Designing an antibody Fv against a response regulator receiver protein

The target is a response regulator receiver protein from unclassified Candidatus Dadabacteria, possibly a single domain of it.

Target sequence: MAGTNQYPKIIVVLDDLFFSSKIKEAAKSLDLNLEFTKNTNGLIQKLKSEKPSLIIFDLNSKACNPLESIKEIKSLPDLNNIPILGYLSHIQTDLKDEAVKAGCDLVLPRSKFSKDLKEILTKYLTQKGQYST

Starting heavy and light chains, each numbered sequentially: VH: DVQLQESGPSLVKPSQTLSLTCSVTGDSITNRRWSWIRKFPGNRLEYMGYVFNKDDTDYNPSLKSRISITRDTSKNQYYLDLNSVTTEDTATYYCANRLSEYWGQGTLVTVSA VL: DIVLTQSPATLSVTPGNSVSLSCRASQSVEVLLHWYQQKSHESPRLLIKYGETRASGIPSRFRGRGRGTRFRLSINSVETEDFGMYFCQQLLSSHSTFGGGTKLEIK

Here is the predicted structure of the unmutated complex.
């Protein structure tokens, strides 16, 4: 993609097959360009070369090191303006606090993210993350 | 800025194939799903289908036996072919992206003997 | 098919007054509904995306609300250029459907 195209790109960092299928279905309904990854090695370089409009993290993914990745992205001036959305189990209030501290722009319970997926995506991309819980 | 322009015949005889072209400027045709929509006399709008690639194309079931929507990425164009037309296919035909955010100006096609 | 029923079919209004147009879906379309204006001899013009988001360049007197099966388009203080046809469109299914339209006309 040459960077002049207006088709939004979203990078999703997760390792859950059920959730990746839900996000794919929503993306098709919304005509969104998605890329999934469960390996965060080289994620920074990918973000620099293919700057997305949104990054979504499964904050419960142990394999993806989401908090460390969010901190690193937000520490880089050329990447720190990319919106980051995270989702987690709502009973993990400490993890939610850590994600906000790491720089996550929106943190949602997994149940709400799953329930309102299309609505969150439409409002977040068109209104710069105005969606709130 | 994305712009779409329909072209093709304004008159088609019954039983023939209606063939229209949409020329897209301001975006690569490979970046979006592209659709055809028609408006009948009496202001009824009908979504006809969309194309993206051979594995991601879908048609209105009422038209599925006689419609084909294809693209040519080298010309940045996509096409409507509607077979075996009748007078009931008389309508203004629009090209638009699948989300219907950008529309062509429309072209009236009359099906008449 | 998801059927969209628009009401009323015709709405007569004096400029300066406010109106509300209804679109009801036969099943939930979540927030995936757009509103369009179409004046005579013009292409449809996108007014509202995804139930409530105004498209670029659309005046703030146009407001959308709703989710699921019930949606409304409000026009505060109708202006003379607002007269014409209004359509809703659902985008949930892979091939979308349109409502039958509401004609907004001068009283």
């Amino acid at each position: 993609m040459a960077g002049t195209n207006q088709y939004p790109k979203i990078i999703v960092v997760l390792d859950d097959l059920f959730f990746s299928s839900k996000i794919k279905e929503a993306a098709k309904s919304l005509d969104l360009n998605l890329e999934f990854t469960k390996n965060t090695n080289g994620l920074i370089q990918k973000l620099k070369s293919e700057k997305p409009s949104l990054i979504i993290f499964d904050l419960n993914s142990k394999a993806c090191n989401p908090l460390e990745s969010i901190k690193e992205i937000k520490s880089l001036p050329d990447l720190n303006n990319i919106p980051i959305l995270g989702y987690l189990s709502h009973i993990q209030t400490d993890l939610k606090d850590e994600a906000v501290k790491a720089g996550c722009d929106l943190v949602l319970p997994r149940s709400k993210f799953s329930k309102d997926l299309k609505e969150i995506l439409t409002k977040y991309l068109t209104q710069k993350g105005q969606y709130s819980t | 800025d994305v712009q779409l322009q329909e072209s093709g015949p304004s008159l088609v005889k019954p039983s023939q194939t209606l063939s229209l072209t949409c020329s897209v400027t301001g975006d690569s045709i490979t970046n979006r799903r592209w659709s055809w929509i028609r408006k009948f006399p009496g202001n009824r709008l009908e979504y006809m289908g969309y194309v993206f690639n051979k594995d991601d194309t879908d048609y209105n079931p009422s038209l599925k036996s006689r419609i084909s929507i294809t693209r040519d990425t080298s010309k940045n164009q996509y096409y409507l072919d509607l077979n075996s037309v009748t007078t009931e296919d008389t309508a203004t035909y629009y090209c638009a992206n699948r989300l219907s955010e950008y529309w062509g100006q429309g072209t009236l096609v009359t099906v008449s003997a | 098919d998801i059927v969209l029923t628009q009401s009323p079919a015709t709405l007569s209004v004096t400029p300066g007054n406010s109106v509300s147009l209804s679109c009801r879906a036969s099943q939930s379309v979540e927030v995936l509904l757009h509103w369009y204006q179409q004046k005579s001899h013009e292409s449809p013009r996108l007014l509202i995306k995804y139930g409530e988001t105004r498209a670029s360049g659309i005046p703030s007197r146009f407001r959308g609300r709703g989710r699921g099966t019930r949606f409304r388009l409000s026009i505060n203080s109708v202006e003379t250029e607002d007269f014409g046809m209004y359509f809703c469109q659902q985008l949930l299914s892979s091939h979308s459907t349109f409502g039958g339209g509401t004609k907004l006309e001068i009283k």

All structures and binding outcomes here are predictions from a modeled interface, not measurements.

1. Q: Heavy L99, in CDR-H3, rests against target L30 and D31. What does heavy L99F do to the starting design, our first template? A: Predicted binding is greatly reduced, and the model cannot place the antibody reliably. There are no trustworthy new contacts to read, but a rigid aromatic ring may be too bulky for a space that leucine fits. The template keeps L99.

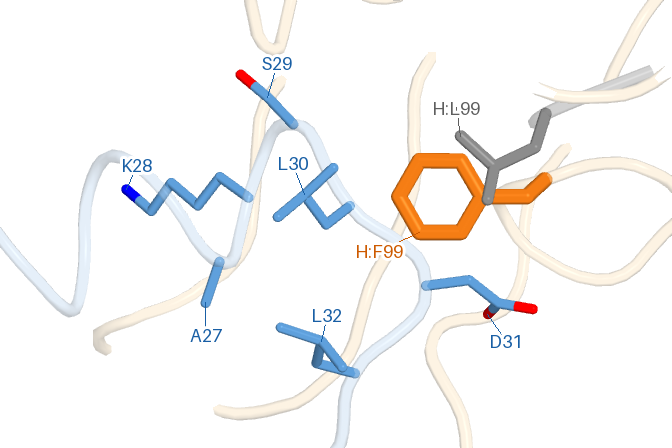
Heavy L99F is shown near target L30 and D31, with the old side chain gray, the new one orange and the target's residues blue. Dashes in these pictures mark polar contacts in a single prediction; some don't hold up in repeat predictions, and the text doesn't count them.

2. Q: Light E30, in CDR-L1, forms a salt bridge with target K118. What follows from light E30Q, which keeps the shape and removes the charge? A: Predicted binding is improved, and this design becomes the template. Light Q30 only grazes target K115, K118 and E119, but the antibody shifts. Heavy R33 gains a hydrogen bond to the backbone of target L32, while heavy R98 moves its backbone bond from target S29 to K28 and settles against target D31. A neutral amide may suit a patch of mixed charge, though the gain could also come from the repositioning.

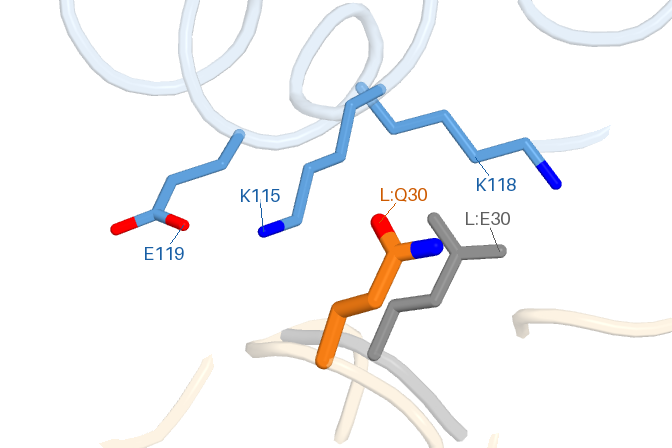
Light E30Q is shown with target K115, K118 and E119.

3. Q: Heavy R98, in CDR-H3, now hydrogen-bonds to the backbone of target K28 and lies against target D31. How does heavy R98N fare? A: Predicted binding is sharply reduced, with no dependable placement on the target. Asparagine can donate hydrogen bonds, but it is short and neutral, so it probably cannot span the same gap or complement the acidic D31. R98 stays.

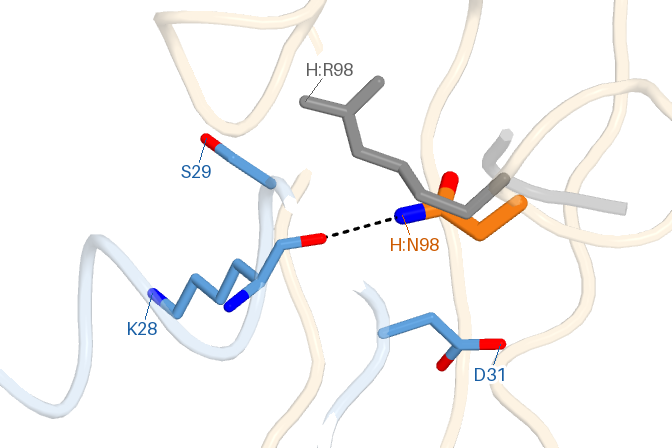
Heavy R98N is shown with target K28, S29 and D31.

4. Q: Light Q30 makes only glancing contact with target K115, K118 and E119. What happens when light Q30G removes the side chain? A: The swap leaves predicted binding greatly reduced and the complex uncertain. Such faint contacts do not account for so large a loss. Glycine may make CDR-L1 too flexible, or glutamine may contribute more than this model of the template shows. Q30 is retained.

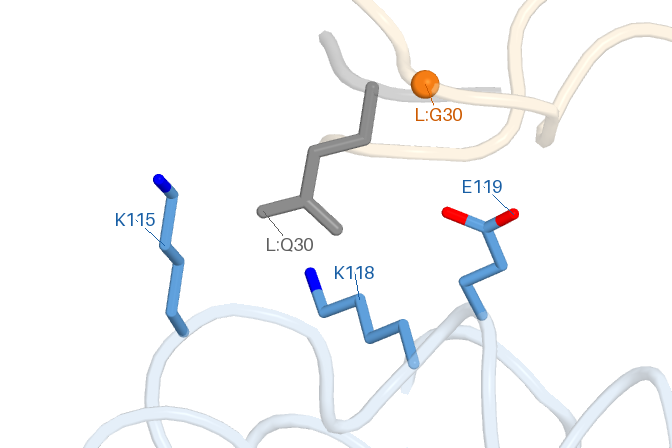
Light Q30G is shown with target K115, K118 and E119.

5. Q: Heavy R98 still reaches the backbone of target K28 and the neighboring D31. What is the effect of heavy R98T? A: Predicted binding is reduced. Threonine just brushes target K28, without the hydrogen bond or the D31 contact, and across the interface light L92 loses its contact with target K118. As with asparagine, a short, uncharged side chain seems unable to do arginine's job. The template stands.

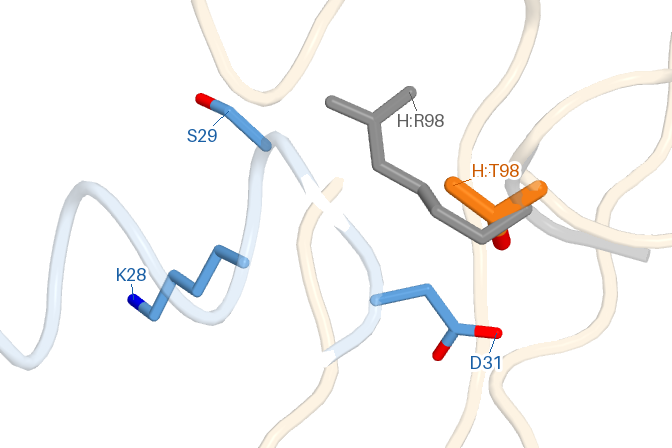
Heavy R98T is shown with target K28, S29 and D31.

6. Q: Starting from the same contacts with target K28 and D31, what comes of heavy R98K? A: Predicted binding is essentially unchanged. Lysine keeps the hydrogen bond to the K28 backbone, although it gives up the D31 contact, and the antibody shifts so that heavy R33 no longer lies against target K28. This suggests that a long, positive side chain reaching the backbone matters more than arginine itself. With nothing gained, the template keeps R98.

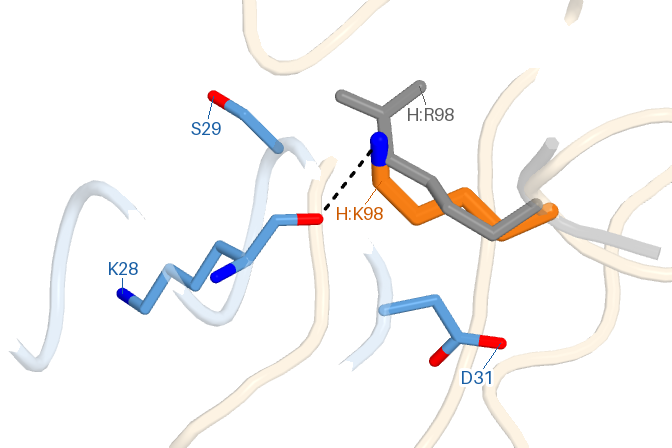
Heavy R98K is shown with target K28, S29 and D31.

7. Q: Heavy D27, in CDR-H1, has no consistent contact with the target. What does heavy D27Y bring? A: Here predicted binding is improved, and the swap joins the template. The tyrosine skims target N5, Q6 and Y7, and heavy R32 gains a salt bridge with target D31. The ring's own contacts are slight, so the benefit may be indirect: removing a negative charge from the loop could free R32 to pair with the target's aspartate.

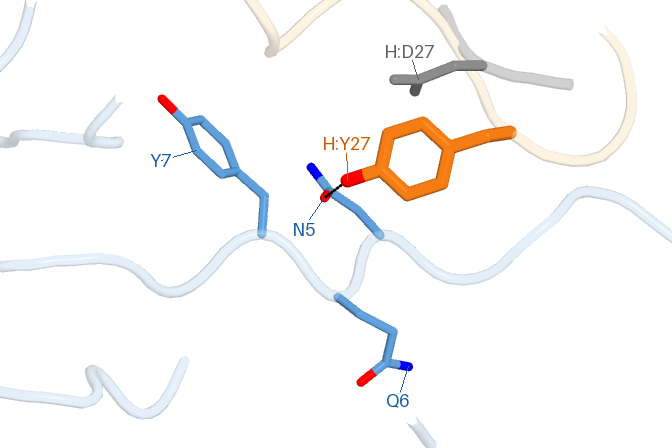
Heavy D27Y is shown with target N5, Q6 and Y7.

8. Q: Heavy Y50, in CDR-H2, lightly touches target K28. How does the design respond to the larger ring of heavy Y50W? A: Predicted binding is reduced by a wide margin. Tryptophan does press against target K28, heavy D56 trades close packing with that lysine for a salt bridge, and heavy R98 bonds to the backbone of target S29. However, heavy R33 loses its hydrogen bonds to the backbone of target A27 and L32. The extra bulk probably disturbs neighboring side chains at a cost greater than the new contacts repay. Y50 stays.

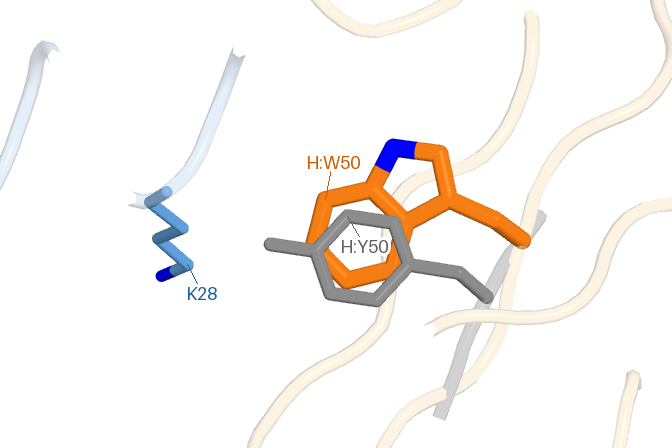
Heavy Y50W is shown with target K28.

9. Q: Light L32, in CDR-L1, sits against target K118. What is the result of light L32R? A: Predicted binding is heavily reduced, and no credible arrangement of the complex emerges. Leucine can nestle along the hydrocarbon stem of a lysine, whereas arginine would bring one positive charge close to another. Repulsion and added length are both plausible causes. The template keeps light L32.

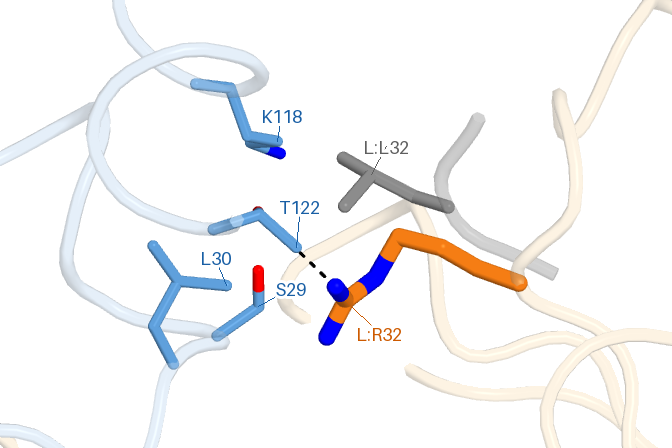
Light L32R is shown with target S29, L30, K118 and T122.

10. Q: Light V31, also in CDR-L1, leans on target E119. What changes with light V31N? A: With this swap predicted binding is improved, giving a new template. Asparagine keeps the E119 contact and adds a hydrogen bond to target T122, which valine's side chain cannot make. The antibody also shifts: heavy V2 and Y27 meet target Y131, and heavy Y27 bonds to the backbone of target Q130. In exchange, heavy R33 loses its bonds to the backbone of target A27 and L32, and heavy L99 leaves target D31. The gain likely reflects both a better polar match and the new hold near the target's C-terminus.

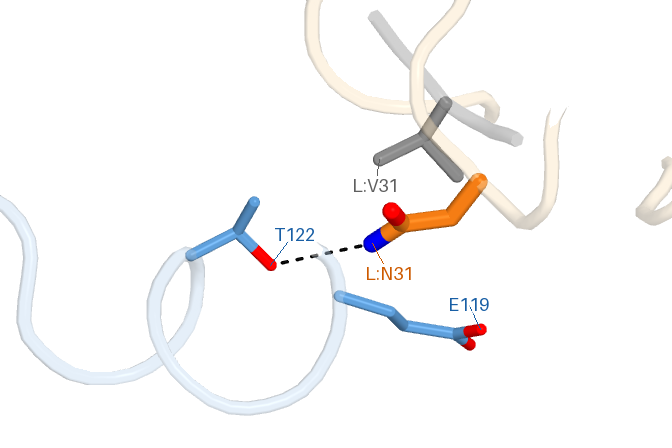
Light V31N is shown with target E119 and T122.

11. Q: In this template, heavy R98 again bonds to the backbone of target K28 and touches target D31. How does heavy R98N fare in the new setting? A: Predicted binding is reduced, though less severely than in trial 3. Asparagine finds no lasting partner, and the antibody moves. Heavy Y27 meets target Y7, heavy R32 lies against target D31, and heavy R33 forms a salt bridge with target E25, but heavy V2 and Y27 let go of the target's Q130 and Y131. The reach of position 98 appears to help position the whole heavy chain, so R98 remains.

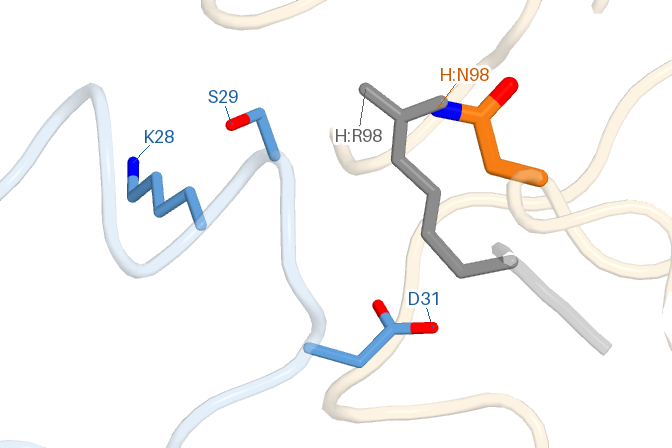
Heavy R98N is shown on the updated template with target K28, S29 and D31.

12. Q: Heavy Y50 still only grazes target K28. What happens with the smaller, branched side chain of heavy Y50I? A: Predicted binding is greatly reduced. Isoleucine makes no stable contact with the target, and the antibody shifts. Heavy D56 forms a salt bridge with target K28, the backbone of heavy T57 bonds to the same lysine, and heavy R32 rests on target D31. Meanwhile, heavy V2 and Y27 lose their hold on target Q130 and Y131. Since both larger and smaller replacements do poorly, tyrosine may serve to shape the binding surface. It is kept.

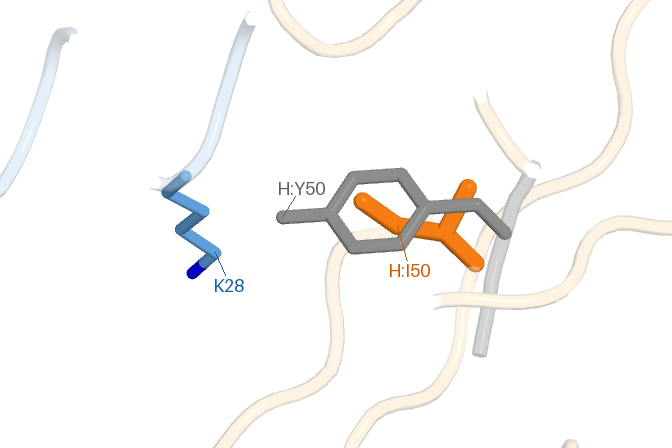
Heavy Y50I is shown with target K28.

13. Q: At that same position, on the edge of target K28, what does heavy Y50R do? A: Predicted binding is again strongly reduced, and the model settles on no reliable complex. A positive charge beside target K28 and heavy R33 could be unfavorable. Still, the neutral replacements also fare badly, so the loss of tyrosine's particular fit is the likelier shared cause. The template is unaltered.

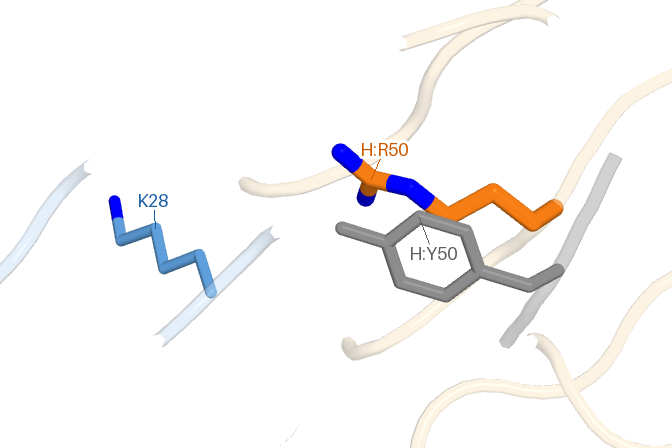
Heavy Y50R is shown with target K28.

14. Q: Heavy N97, in CDR-H3, lies against target Y131 and hydrogen-bonds to it. What follows from heavy N97W? A: Predicted binding is reduced to a large degree. The antibody shifts, and tryptophan instead contacts target Y7 and bonds to target D31. Heavy R33 gains a bond to the backbone of target K28, and light T53 meets target T126, but heavy V2 and Y27 lose their contacts with target Q130 and Y131. The large ring probably crowds Y131 out of the place that asparagine helps provide. N97 stays.

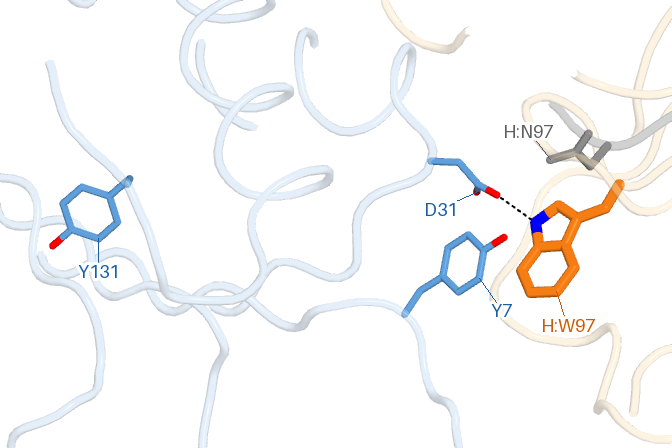
Heavy N97W is shown with target Y7, D31 and Y131.

The best design overall is the template from trial 10, carrying heavy D27Y + light E30Q + light V31N. Its predicted binding is greatly improved over the start, and its interface is modeled with confidence.

Final sequences: VH: DVQLQESGPSLVKPSQTLSLTCSVTGYSITNRRWSWIRKFPGNRLEYMGYVFNKDDTDYNPSLKSRISITRDTSKNQYYLDLNSVTTEDTATYYCANRLSEYWGQGTLVTVSA VL: DIVLTQSPATLSVTPGNSVSLSCRASQSVQNLLHWYQQKSHESPRLLIKYGETRASGIPSRFRGRGRGTRFRLSINSVETEDFGMYFCQQLLSSHSTFGGGTKLEIK

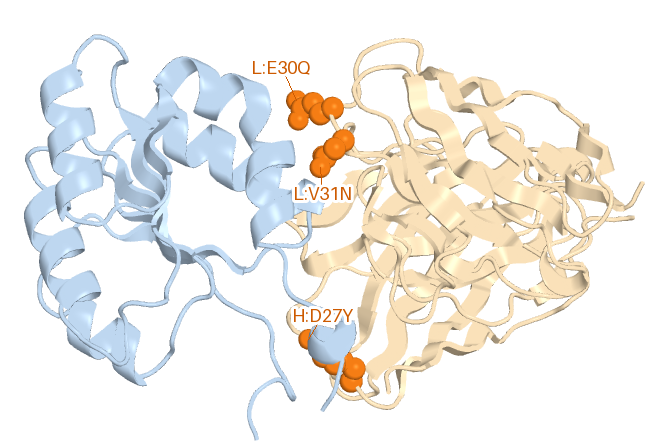
The whole final complex is shown with the target pale blue, the binder pale orange and the side chains that differ from the start as orange spheres.

The predictions favor a binder that holds three parts of this target. Around target K28 to D31, they favor long, positive side chains: heavy R32 and R33 form salt bridges with D31, and arginine or lysine at heavy 98 reaches the K28 backbone. Leucine at heavy 99 fits against target L30, and tyrosine is preferred at heavy 50 despite its slight contact.

At target Q130 and Y131, the modeled interface uses aromatic packing and hydrogen bonds. Heavy V2, Y27, R32, W34, N97 and Y102 surround Y131, with a small polar residue favored at 97, while heavy N31 and R32 hold the nearby target Y7.

Along the target helix from K115 to T122, the predictions favor neutral amides at light 30 and 31. In the final model, light Q30 bonds to the backbone of target K115 and E119, and light N31 bonds to target T122. Light L32 lies against target K118, light Y50 covers target T122 and L125, and light R67 pairs with target E119.

The predictions argue against bulky rings at heavy 97 and 99, short neutral residues at heavy 98, replacing heavy Y50, glycine at light 30, and arginine at light 32. They also suggest judging each swap across the whole interface, because a new local contact can come at the price of others elsewhere.